Side-chain edits in a nanobody designed against THEM4

The target is a bacterial protein annotated as acyl-coenzyme A thioesterase THEM4.

Target sequence: MTIREKIGPDPDYGHEQCLFCGARNPWSLNLAFRADDTGAVNAEFRPHSKLQGYAGLLHGGVISALLDAAMTHCLFHRGVRAVTGDLRVRFVRPISCGAPLRLRAWALSSGPRVYRVKAEISNEEQVLAWGEGKFLRRRD

Starting nanobody sequence: EVQLVESGGGLVQAGGSLGLSCSASGLDFEMYVMGWYRQAPGKQREFVARILNEESIRYADTVKGRFTISRDNAKNTVYLQMNSLKPEDTAVYYCSSWFNPYRHYWGQGTLVTVSS

The predicted pose of the binder on its target:
Amino acid sequence: MTIREKIGPDPDYGHEQCLFCGARNPWSLNLAFRADDTGAVNAEFRPHSKLQGYAGLLHGGVISALLDAAMTHCLFHRGVRAVTGDLRVRFVRPISCGAPLRLRAWALSSGPRVYRVKAEISNEEQVLAWGEGKFLRRRD
Amino acid sequence: EVQLVESGGGLVQAGGSLGLSCSASGLDFEMYVMGWYRQAPGKQREFVARILNEESIRYADTVKGRFTISRDNAKNTVYLQMNSLKPEDTAVYYCSSWFNPYRHYWGQGTLVTVSS
Repeated sequence: MTIREKIGPDPDYGHEQCLFCGARNPWSLNLAFRADDTGAVNAEFRPHSKLQGYAGLLHGGVISALLDAAMTHCLFHRGVRAVTGDLRVRFVRPISCGAPLRLRAWALSSGPRVYRVKAEISNEEQVLAWGEGKFLRRRD
Repeated sequence: EVQLVESGGGLVQAGGSLGLSCSASGLDFEMYVMGWYRQAPGKQREFVARILNEESIRYADTVKGRFTISRDNAKNTVYLQMNSLKPEDTAVYYCSSWFNPYRHYWGQGTLVTVSS
């Protein structure tokens, strides 16, 4: 299953310059989220050393931003434009730069204006960090 | 209470066509991935097709080009148009709905029999 959102020169979602997914940001990590048959989104990511906090370890702020990006894309794939209103992050184990990671996010609930979403960063064996967010629907 | 009700099953000759529909109630239909699975006698239930929206449709390789999934959000209904049917398509067809990996619902199934 694939959920696709249009990200192009027309700023429908406003993420062309996004640090994590923006095609027009030369600093972008170029994350590519794909939806599965259950409505969750997934991306693979191997953090480079420029994203470290402590030597060799992925910066906690970057971990938090990766979780936020996954949750945002979960909503993008459902056609929902939203901004983060609340973000809770749990750091389970340190994450080494260079480690192959999977980002995964799925909706917990939908409202008319507030969406609850969950995300995980994992390796092949276990969840290394997770987050829950409340997202506020944008009305342009 | 979430309910998924399939209809349209029946007996059809090989090479023929059949349309299935599934009416959903008790859910925010537009937010669900709607789909079809099937289970032939003595086999495990297998994926057939799913749709979230017009840009998010997937088919099993065995049905590509012959089956078309669509949805009408105003009617809370998902459809499966099955063309060029083969005896191997004989199965109970189940409507599915997925909000996320952990919240999903199934219909009771509708039998499709394709005769040689």

The site on the target comprises strand residues around Asp36 and from Arg104 to Ser110, a loop carrying Asp37 and Thr38, and a helix bearing His77 and Arg78. Residues are numbered sequentially along each chain, not by an antibody scheme. Every structure and outcome described here is computed, and none comes from a binding measurement. Each candidate is made by editing the nanobody and is compared with the incumbent, the best design so far, which is initially the starting sequence.

The first candidate combines Leu52→Glu in CDR2 with Asn100→Ile in CDR3, and it ranks far worse. In the incumbent, Leu52 rests against target Arg78, while Asn100 pairs backbone to backbone with target Thr38, lies against Trp106 and hydrogen-bonds to the backbone of Ala107. The candidate has no reliable binding geometry. One edit introduces a charge and the other removes a polar amide, but their effects cannot be separated.

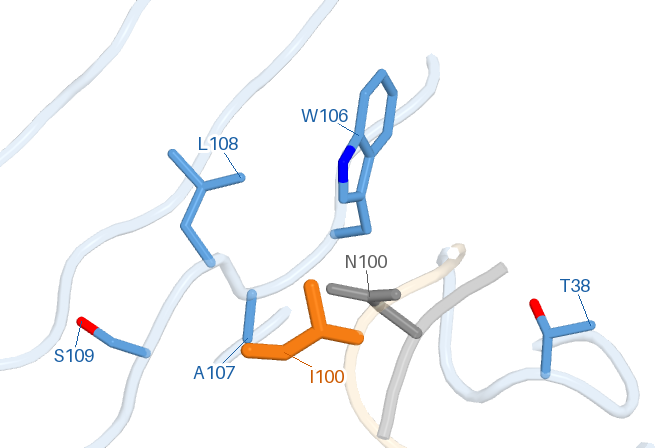
Asn100→Ile, overlaid on the earlier pose near target Thr38, Trp106 and Ala107, with the old side chain gray, the new one orange and target residues blue. Only one of the repeated predictions is pictured each time, with dashes for its possible hydrogen bonds; the description keeps to bonds found in a majority of the models.

With Ser56→Asp in CDR2, predicted affinity decreases sharply. Ser56 has no persistent contact with the target, yet the candidate cannot be placed with confidence. Lost contacts do not explain this result, although the added negative charge may disturb the loop or its approach to the target.

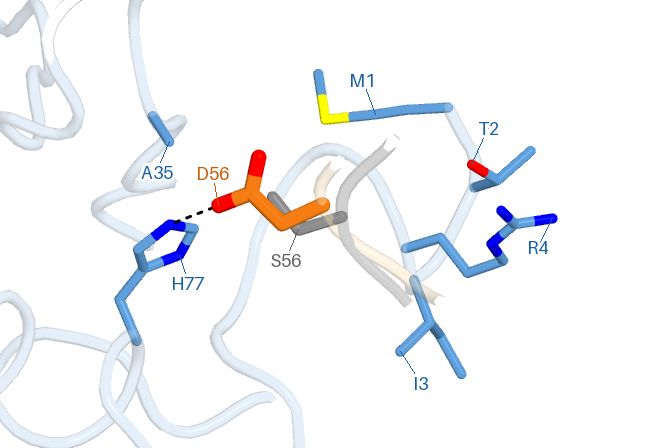
Ser56→Asp, with target Met1 to Arg4, Ala35 and His77.

Asn100→Phe, in CDR3, has a strongly negative predicted effect. A phenyl ring could in principle stack on target Trp106, but it is bulkier than asparagine and cannot make the hydrogen bond to the Ala107 backbone. No dependable complex emerges, which suggests that extra nonpolar surface is a poor substitute for the amide.

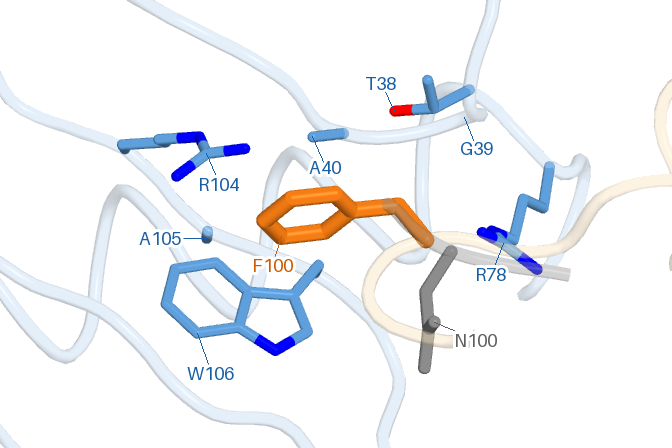
Asn100→Phe, overlaid on the earlier pose near target Thr38, Arg104 and Trp106.

At the neighboring CDR3 position, Phe99→His ranks much worse. Phe99 lies along the target strand from Ala107 to Ser110 and forms a hydrogen bond to target Arg78 through its own backbone. Histidine keeps an aromatic ring, but a smaller and more polar one, and the binding mode becomes uncertain. This patch probably needs a broad hydrophobic face.

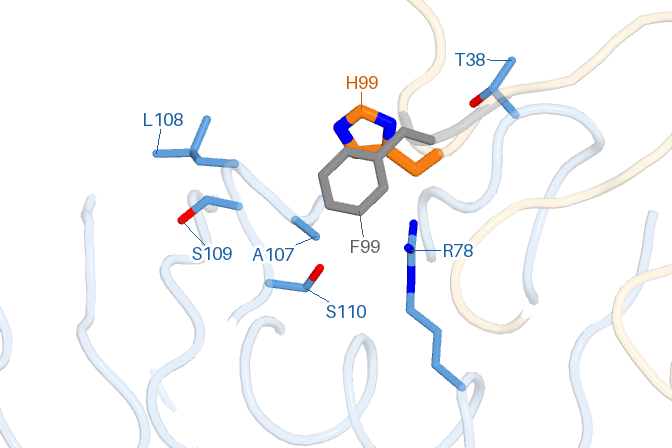
Phe99→His, overlaid on the earlier pose beside target Arg78 and Ala107 to Ser110.

Predicted affinity decreases steeply with Asn100→Gly. Glycine removes the side chain that meets target Trp106 and the Ala107 backbone, and it makes CDR3 more flexible. The model finds no convincing placement. Because removing the side chain fares as poorly as enlarging it, crowding alone is unlikely to explain the sensitivity of this position.

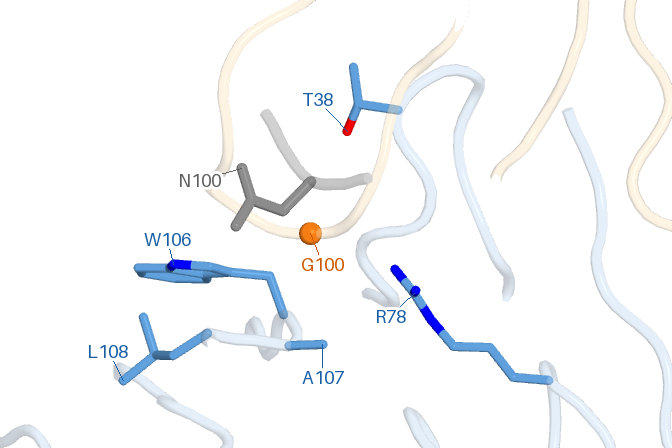
Asn100→Gly, overlaid on the earlier pose near target Thr38, Trp106 and Ala107.

The candidate carrying Arg50→Phe in CDR2 ranks far below the incumbent. Arg50 lies against target Asp37 and forms a salt bridge with it. Phenylalanine offers bulk but no partner for the carboxylate, and the complex is no longer well defined. The positive charge and hydrogen-bond donors of arginine are probably what this acidic loop residue needs.

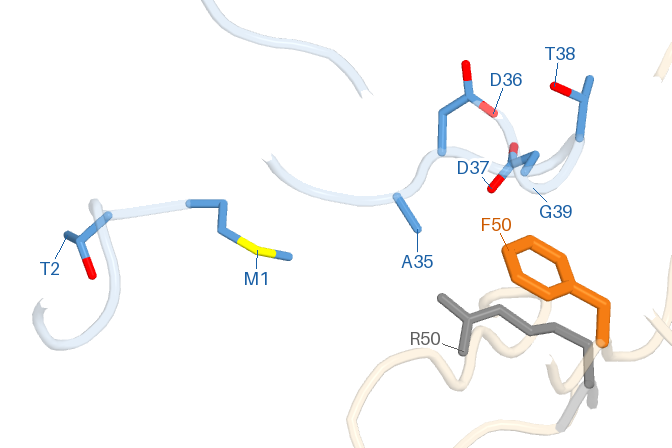
Arg50→Phe, with target Ala35 to Gly39, including Asp37.

For Arg103→Tyr in CDR3, the predicted effect is large and negative. Arg103 hydrogen-bonds to the backbone of target Leu108, whereas the tyrosine candidate yields no trustworthy arrangement. A rigid ring may be unable to reach the strand as the flexible arginine does, though the loss of positive charge could also matter.

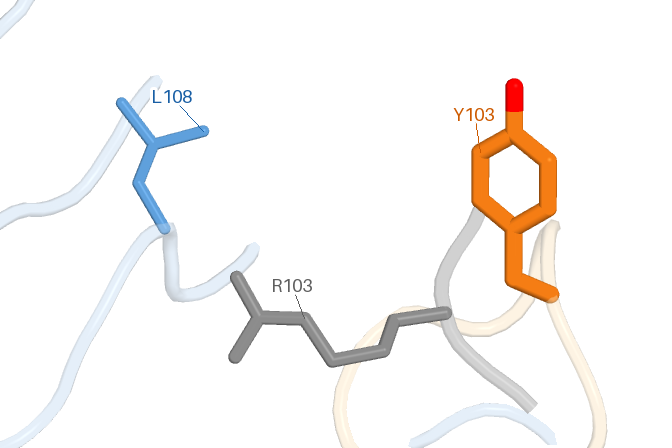
Arg103→Tyr, overlaid on the earlier pose beside target Leu108.

Asp28→Glu in CDR1 leaves predicted affinity essentially unchanged. Asp28 only grazes target Ser110, and the longer glutamate reaches it with a hydrogen bond. Binder Leu52 also gains contact with target His77. These additions bring no net benefit, perhaps because an exposed hydrogen bond does little more than replace one to water. The edit is not kept.

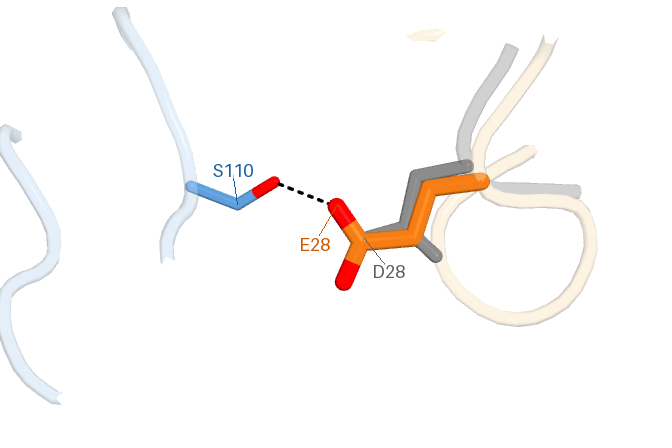
Asp28→Glu beside target Ser110.

Tyr102→Val, in CDR3, ranks considerably worse. Tyr102 sits against target Trp106, and with valine the nanobody has no clear position on the target. A short, branched side chain presumably cannot cover the tryptophan as an aromatic ring does.

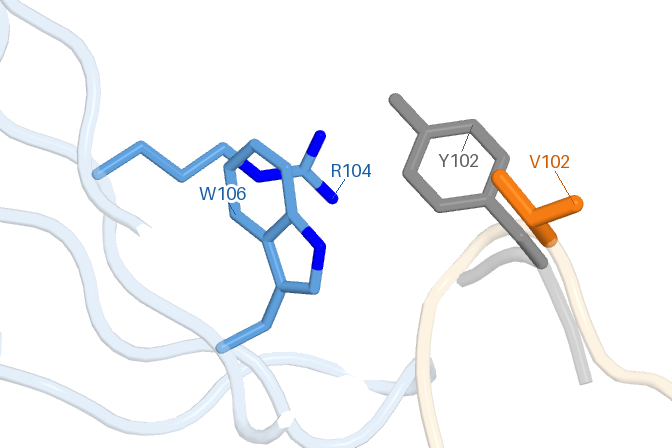
Tyr102→Val beside target Arg104 and Trp106.

The predicted effect of Glu55→Asp in CDR2 is about neutral. Glu55 leans on target Lys6, and aspartate forms a salt bridge with that lysine as the nanobody shifts position. An exposed ion pair may contribute little, or the shift may offset its gain. The starting design remains the incumbent.

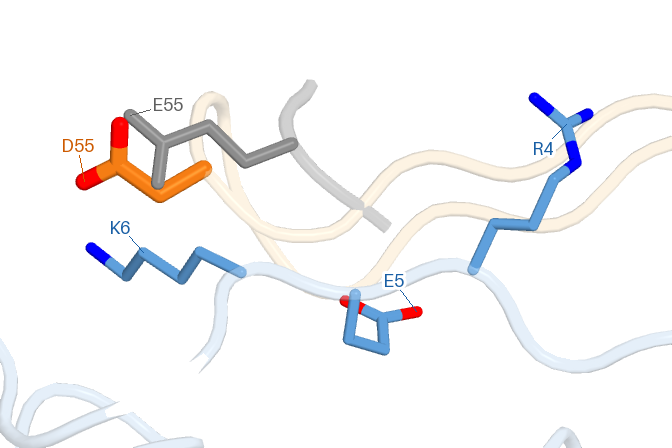
Glu55→Asp, with target Arg4, Glu5 and Lys6.

With Glu54→Pro in CDR2, predicted affinity increases. Neither side chain makes a lasting contact with the target, but elsewhere binder Val33 now meets target Asp37 and binder Leu52 meets target His77. The benefit therefore appears indirect: proline may stiffen the CDR2 turn, and the edit also removes a negative charge. This candidate becomes the incumbent.

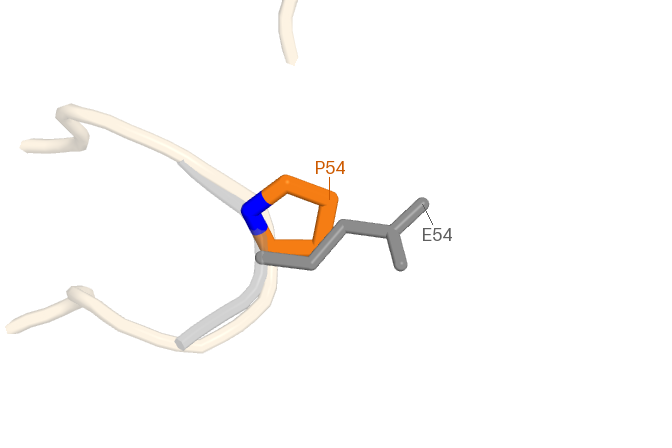
Glu54→Pro, with the earlier binder overlaid on the new pose and no target residue close enough to be drawn.

Asn100→Ser, in CDR3, ranks far worse than the new incumbent. Serine still touches target Trp106, but the hydrogen bonds to Thr38 and Ala107 disappear and the nanobody moves. Binder Tyr32 gains a hydrogen bond to the target Leu108 backbone, and binder Val33 trades target Asp37 for Thr38 and Gly39. Meanwhile, binder Arg50 loses a hydrogen bond to the target Ala35 backbone, and binder Phe99 loses its bond to target Arg78. Polarity alone seems insufficient, and the particular reach of the asparagine amide may hold the loop in register.

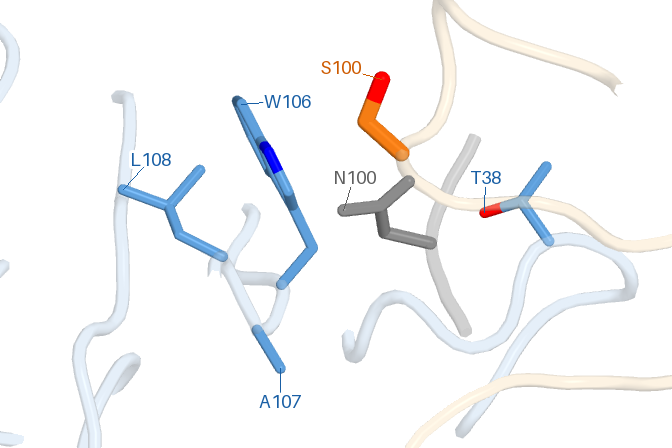
Asn100→Ser beside target Thr38, Trp106, Ala107 and Leu108.

Asn100→Trp brings a large decrease in predicted affinity. The bulky indole replaces an amide that fits among target Thr38, Trp106 and Ala107, and no credible complex results. Larger, smaller and polar replacements have all fared poorly here, consistent with a need for both the shape and the hydrogen bonding of asparagine.

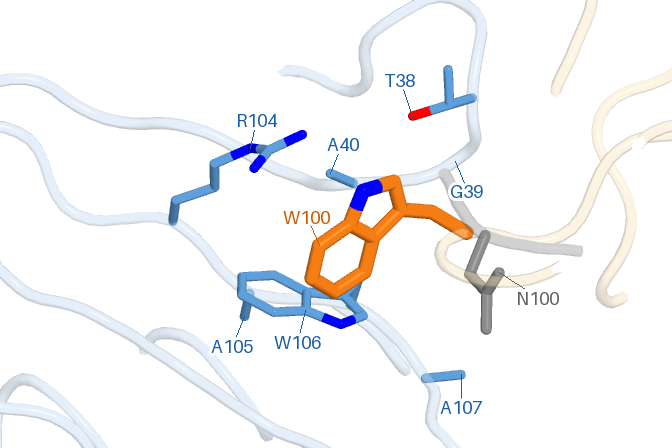
Asn100→Trp, overlaid on the earlier pose near target Thr38, Arg104, Trp106 and Ala107.

Glu55→Arg in CDR2 has a positive predicted effect. In the current incumbent, Glu55 no longer keeps a steady contact with the target, and arginine just brushes target Asp10. So light a contact explains little by itself. Since aspartate at this position made no difference, the gain may come from reversing the charge near an acidic target residue, or from the longer reach. The edit is carried forward alongside Pro54.

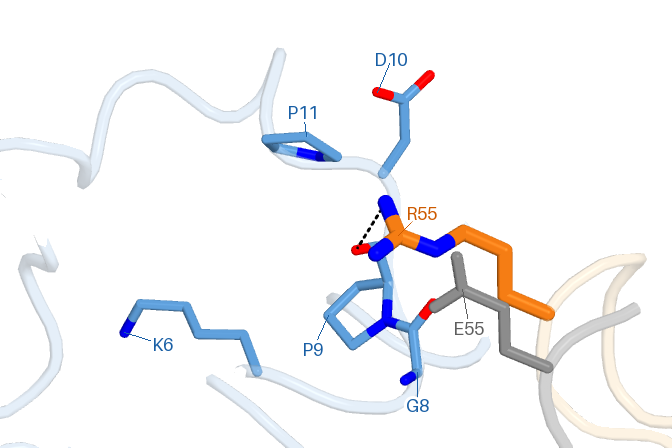
Glu55→Arg beside target Lys6, Pro9, Asp10 and Pro11.

The candidate with Met31→Ser in CDR1 ranks much worse. Met31 nestles among target Arg78, Ser110 and Tyr115, and its backbone hydrogen-bonds to Arg78. Serine preserves that bond but gives up the packing. The nanobody shifts, binder Leu52 gains contact with target Arg78, and binder Asp28 loses the hydrogen bond it makes to target Ser110 in the incumbent. The long, nonpolar methionine probably fills space that serine leaves empty.

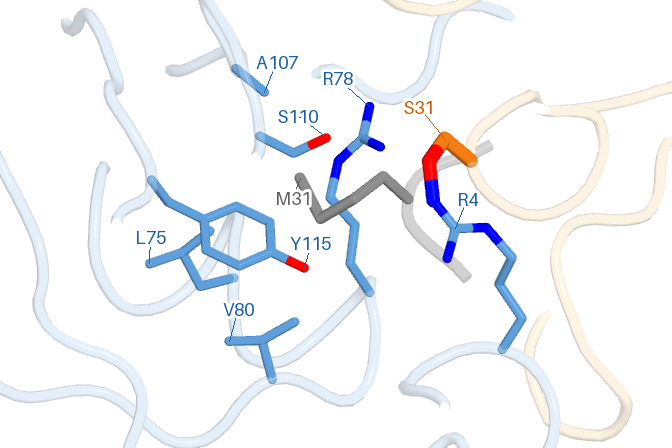
Met31→Ser, with target Arg78, Val80, Ser110 and Tyr115.

For Pro101→Leu in CDR3, the predicted effect is strongly negative. Pro101 tucks against target Thr38, Ala40 and Trp106, and the leucine candidate does not settle into a reliable position. Leucine is also nonpolar, so the likely causes are its greater size and the loss of the backbone restraint that proline places next to binder Asn100.

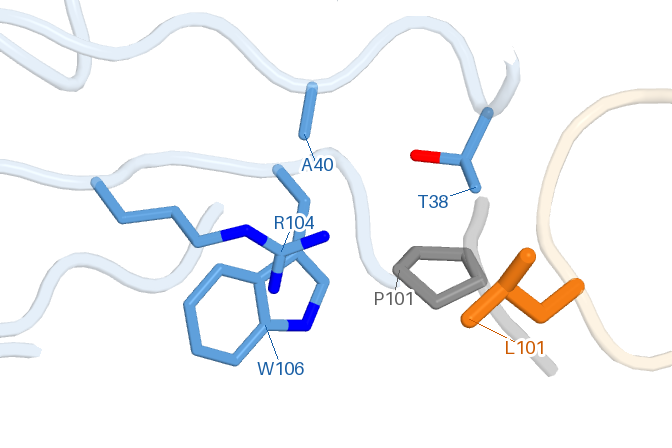
Pro101→Leu beside target Thr38, Ala40, Arg104 and Trp106.

When Asp28→Asn and Glu30→Gln are made together in CDR1, predicted affinity increases. Asn28 retains the hydrogen bond to target Ser110. Glu30 makes only marginal contact with target Arg78, whereas Gln30 hydrogen-bonds to its backbone. Amides can donate hydrogen bonds, which carboxylates ordinarily cannot, and they are less costly to withdraw from water. Either property could help, and neither edit can be credited separately. Both pass into the new incumbent.

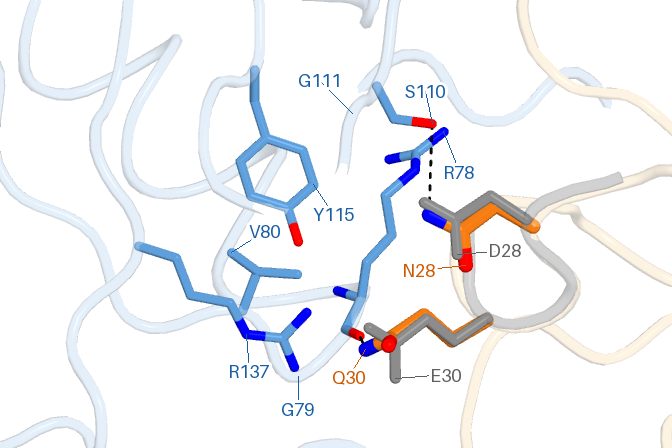
Asp28→Asn and Glu30→Gln, with target Arg78, Ser110, Tyr115 and Arg137.

Met31→Ser, now made in this altered CDR1, ranks far worse. Ser31 keeps the backbone bond to target Arg78 and adds a hydrogen bond to Ser110, but the methionine packing is lost. Binder Tyr37, Arg50 and Leu52 gain contacts with target Asp37, Asp36 and Arg78, respectively. However, binder Gln30 loses its bond to the target Arg78 backbone, and binder Arg58 loses its salt bridge with target Asp37. The same outcome in both backgrounds suggests that new polar contacts cannot replace a well-fitted nonpolar side chain here.

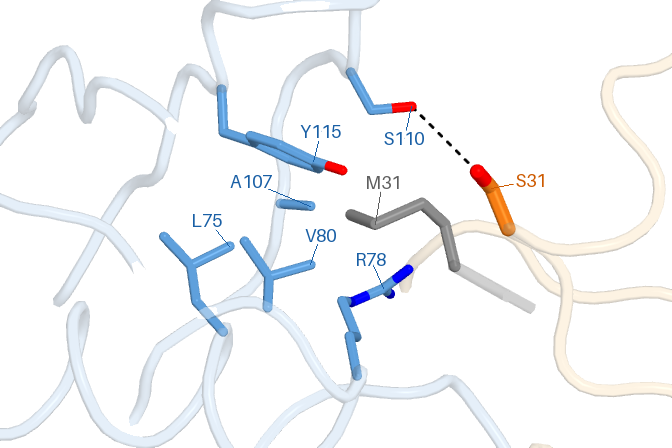
Met31→Ser, with target Leu75, Arg78, Ser110 and Tyr115.

The best design overall carries Asp28→Asn, Glu30→Gln, Glu54→Pro and Glu55→Arg. It ranks far better than the starting nanobody, and its interface is predicted with confidence.

Final nanobody sequence: EVQLVESGGGLVQAGGSLGLSCSASGLNFQMYVMGWYRQAPGKQREFVARILNPRSIRYADTVKGRFTISRDNAKNTVYLQMNSLKPEDTAVYYCSSWFNPYRHYWGQGTLVTVSS

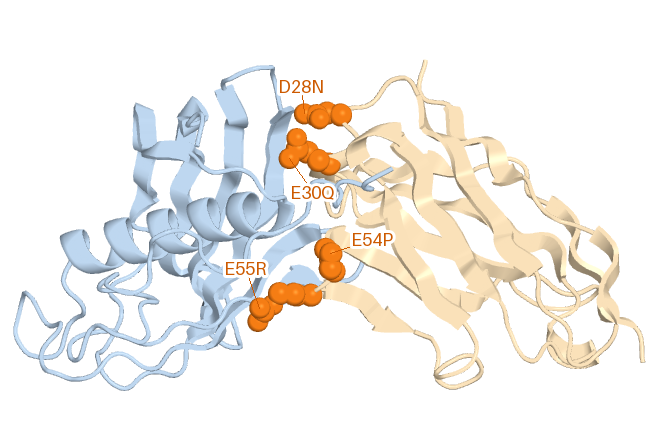
The final complex, with the target pale blue, the nanobody pale orange and the side chains that differ from the start as orange spheres.

For this target, the predictions favor an intact CDR3 core. It needs a hydrophobic ring at binder position 99 along target Ala107 to Ser110, asparagine at 100 bridging target Thr38 and Ala107, and a compact proline at 101 and an aromatic residue at 102 against target Trp106. Binder Trp98, which was not varied, also rests on target Thr38. Arginine is preferred to tyrosine at binder position 103, although its bond to target Leu108 is not among the final contacts. Outside CDR3, the predictions favor a long nonpolar side chain at binder position 31, against target Arg78, Ser110 and Tyr115, and positive charge facing target Asp37, supplied by binder Arg50 and the unvaried Arg58.

The predicted gains lie around this core: neutral amides at binder positions 28 and 30 taken together, proline at 54, and arginine at 55, which in the final model rests on target Pro11. Every retained edit removes an acidic side chain, while exchanging one acid for another makes no difference, so less negative charge in CDR1 and CDR2 appears to be favored. The predictions argue against adding acid at binder position 56, replacing the core side chains, or trading close packing for additional hydrogen bonds.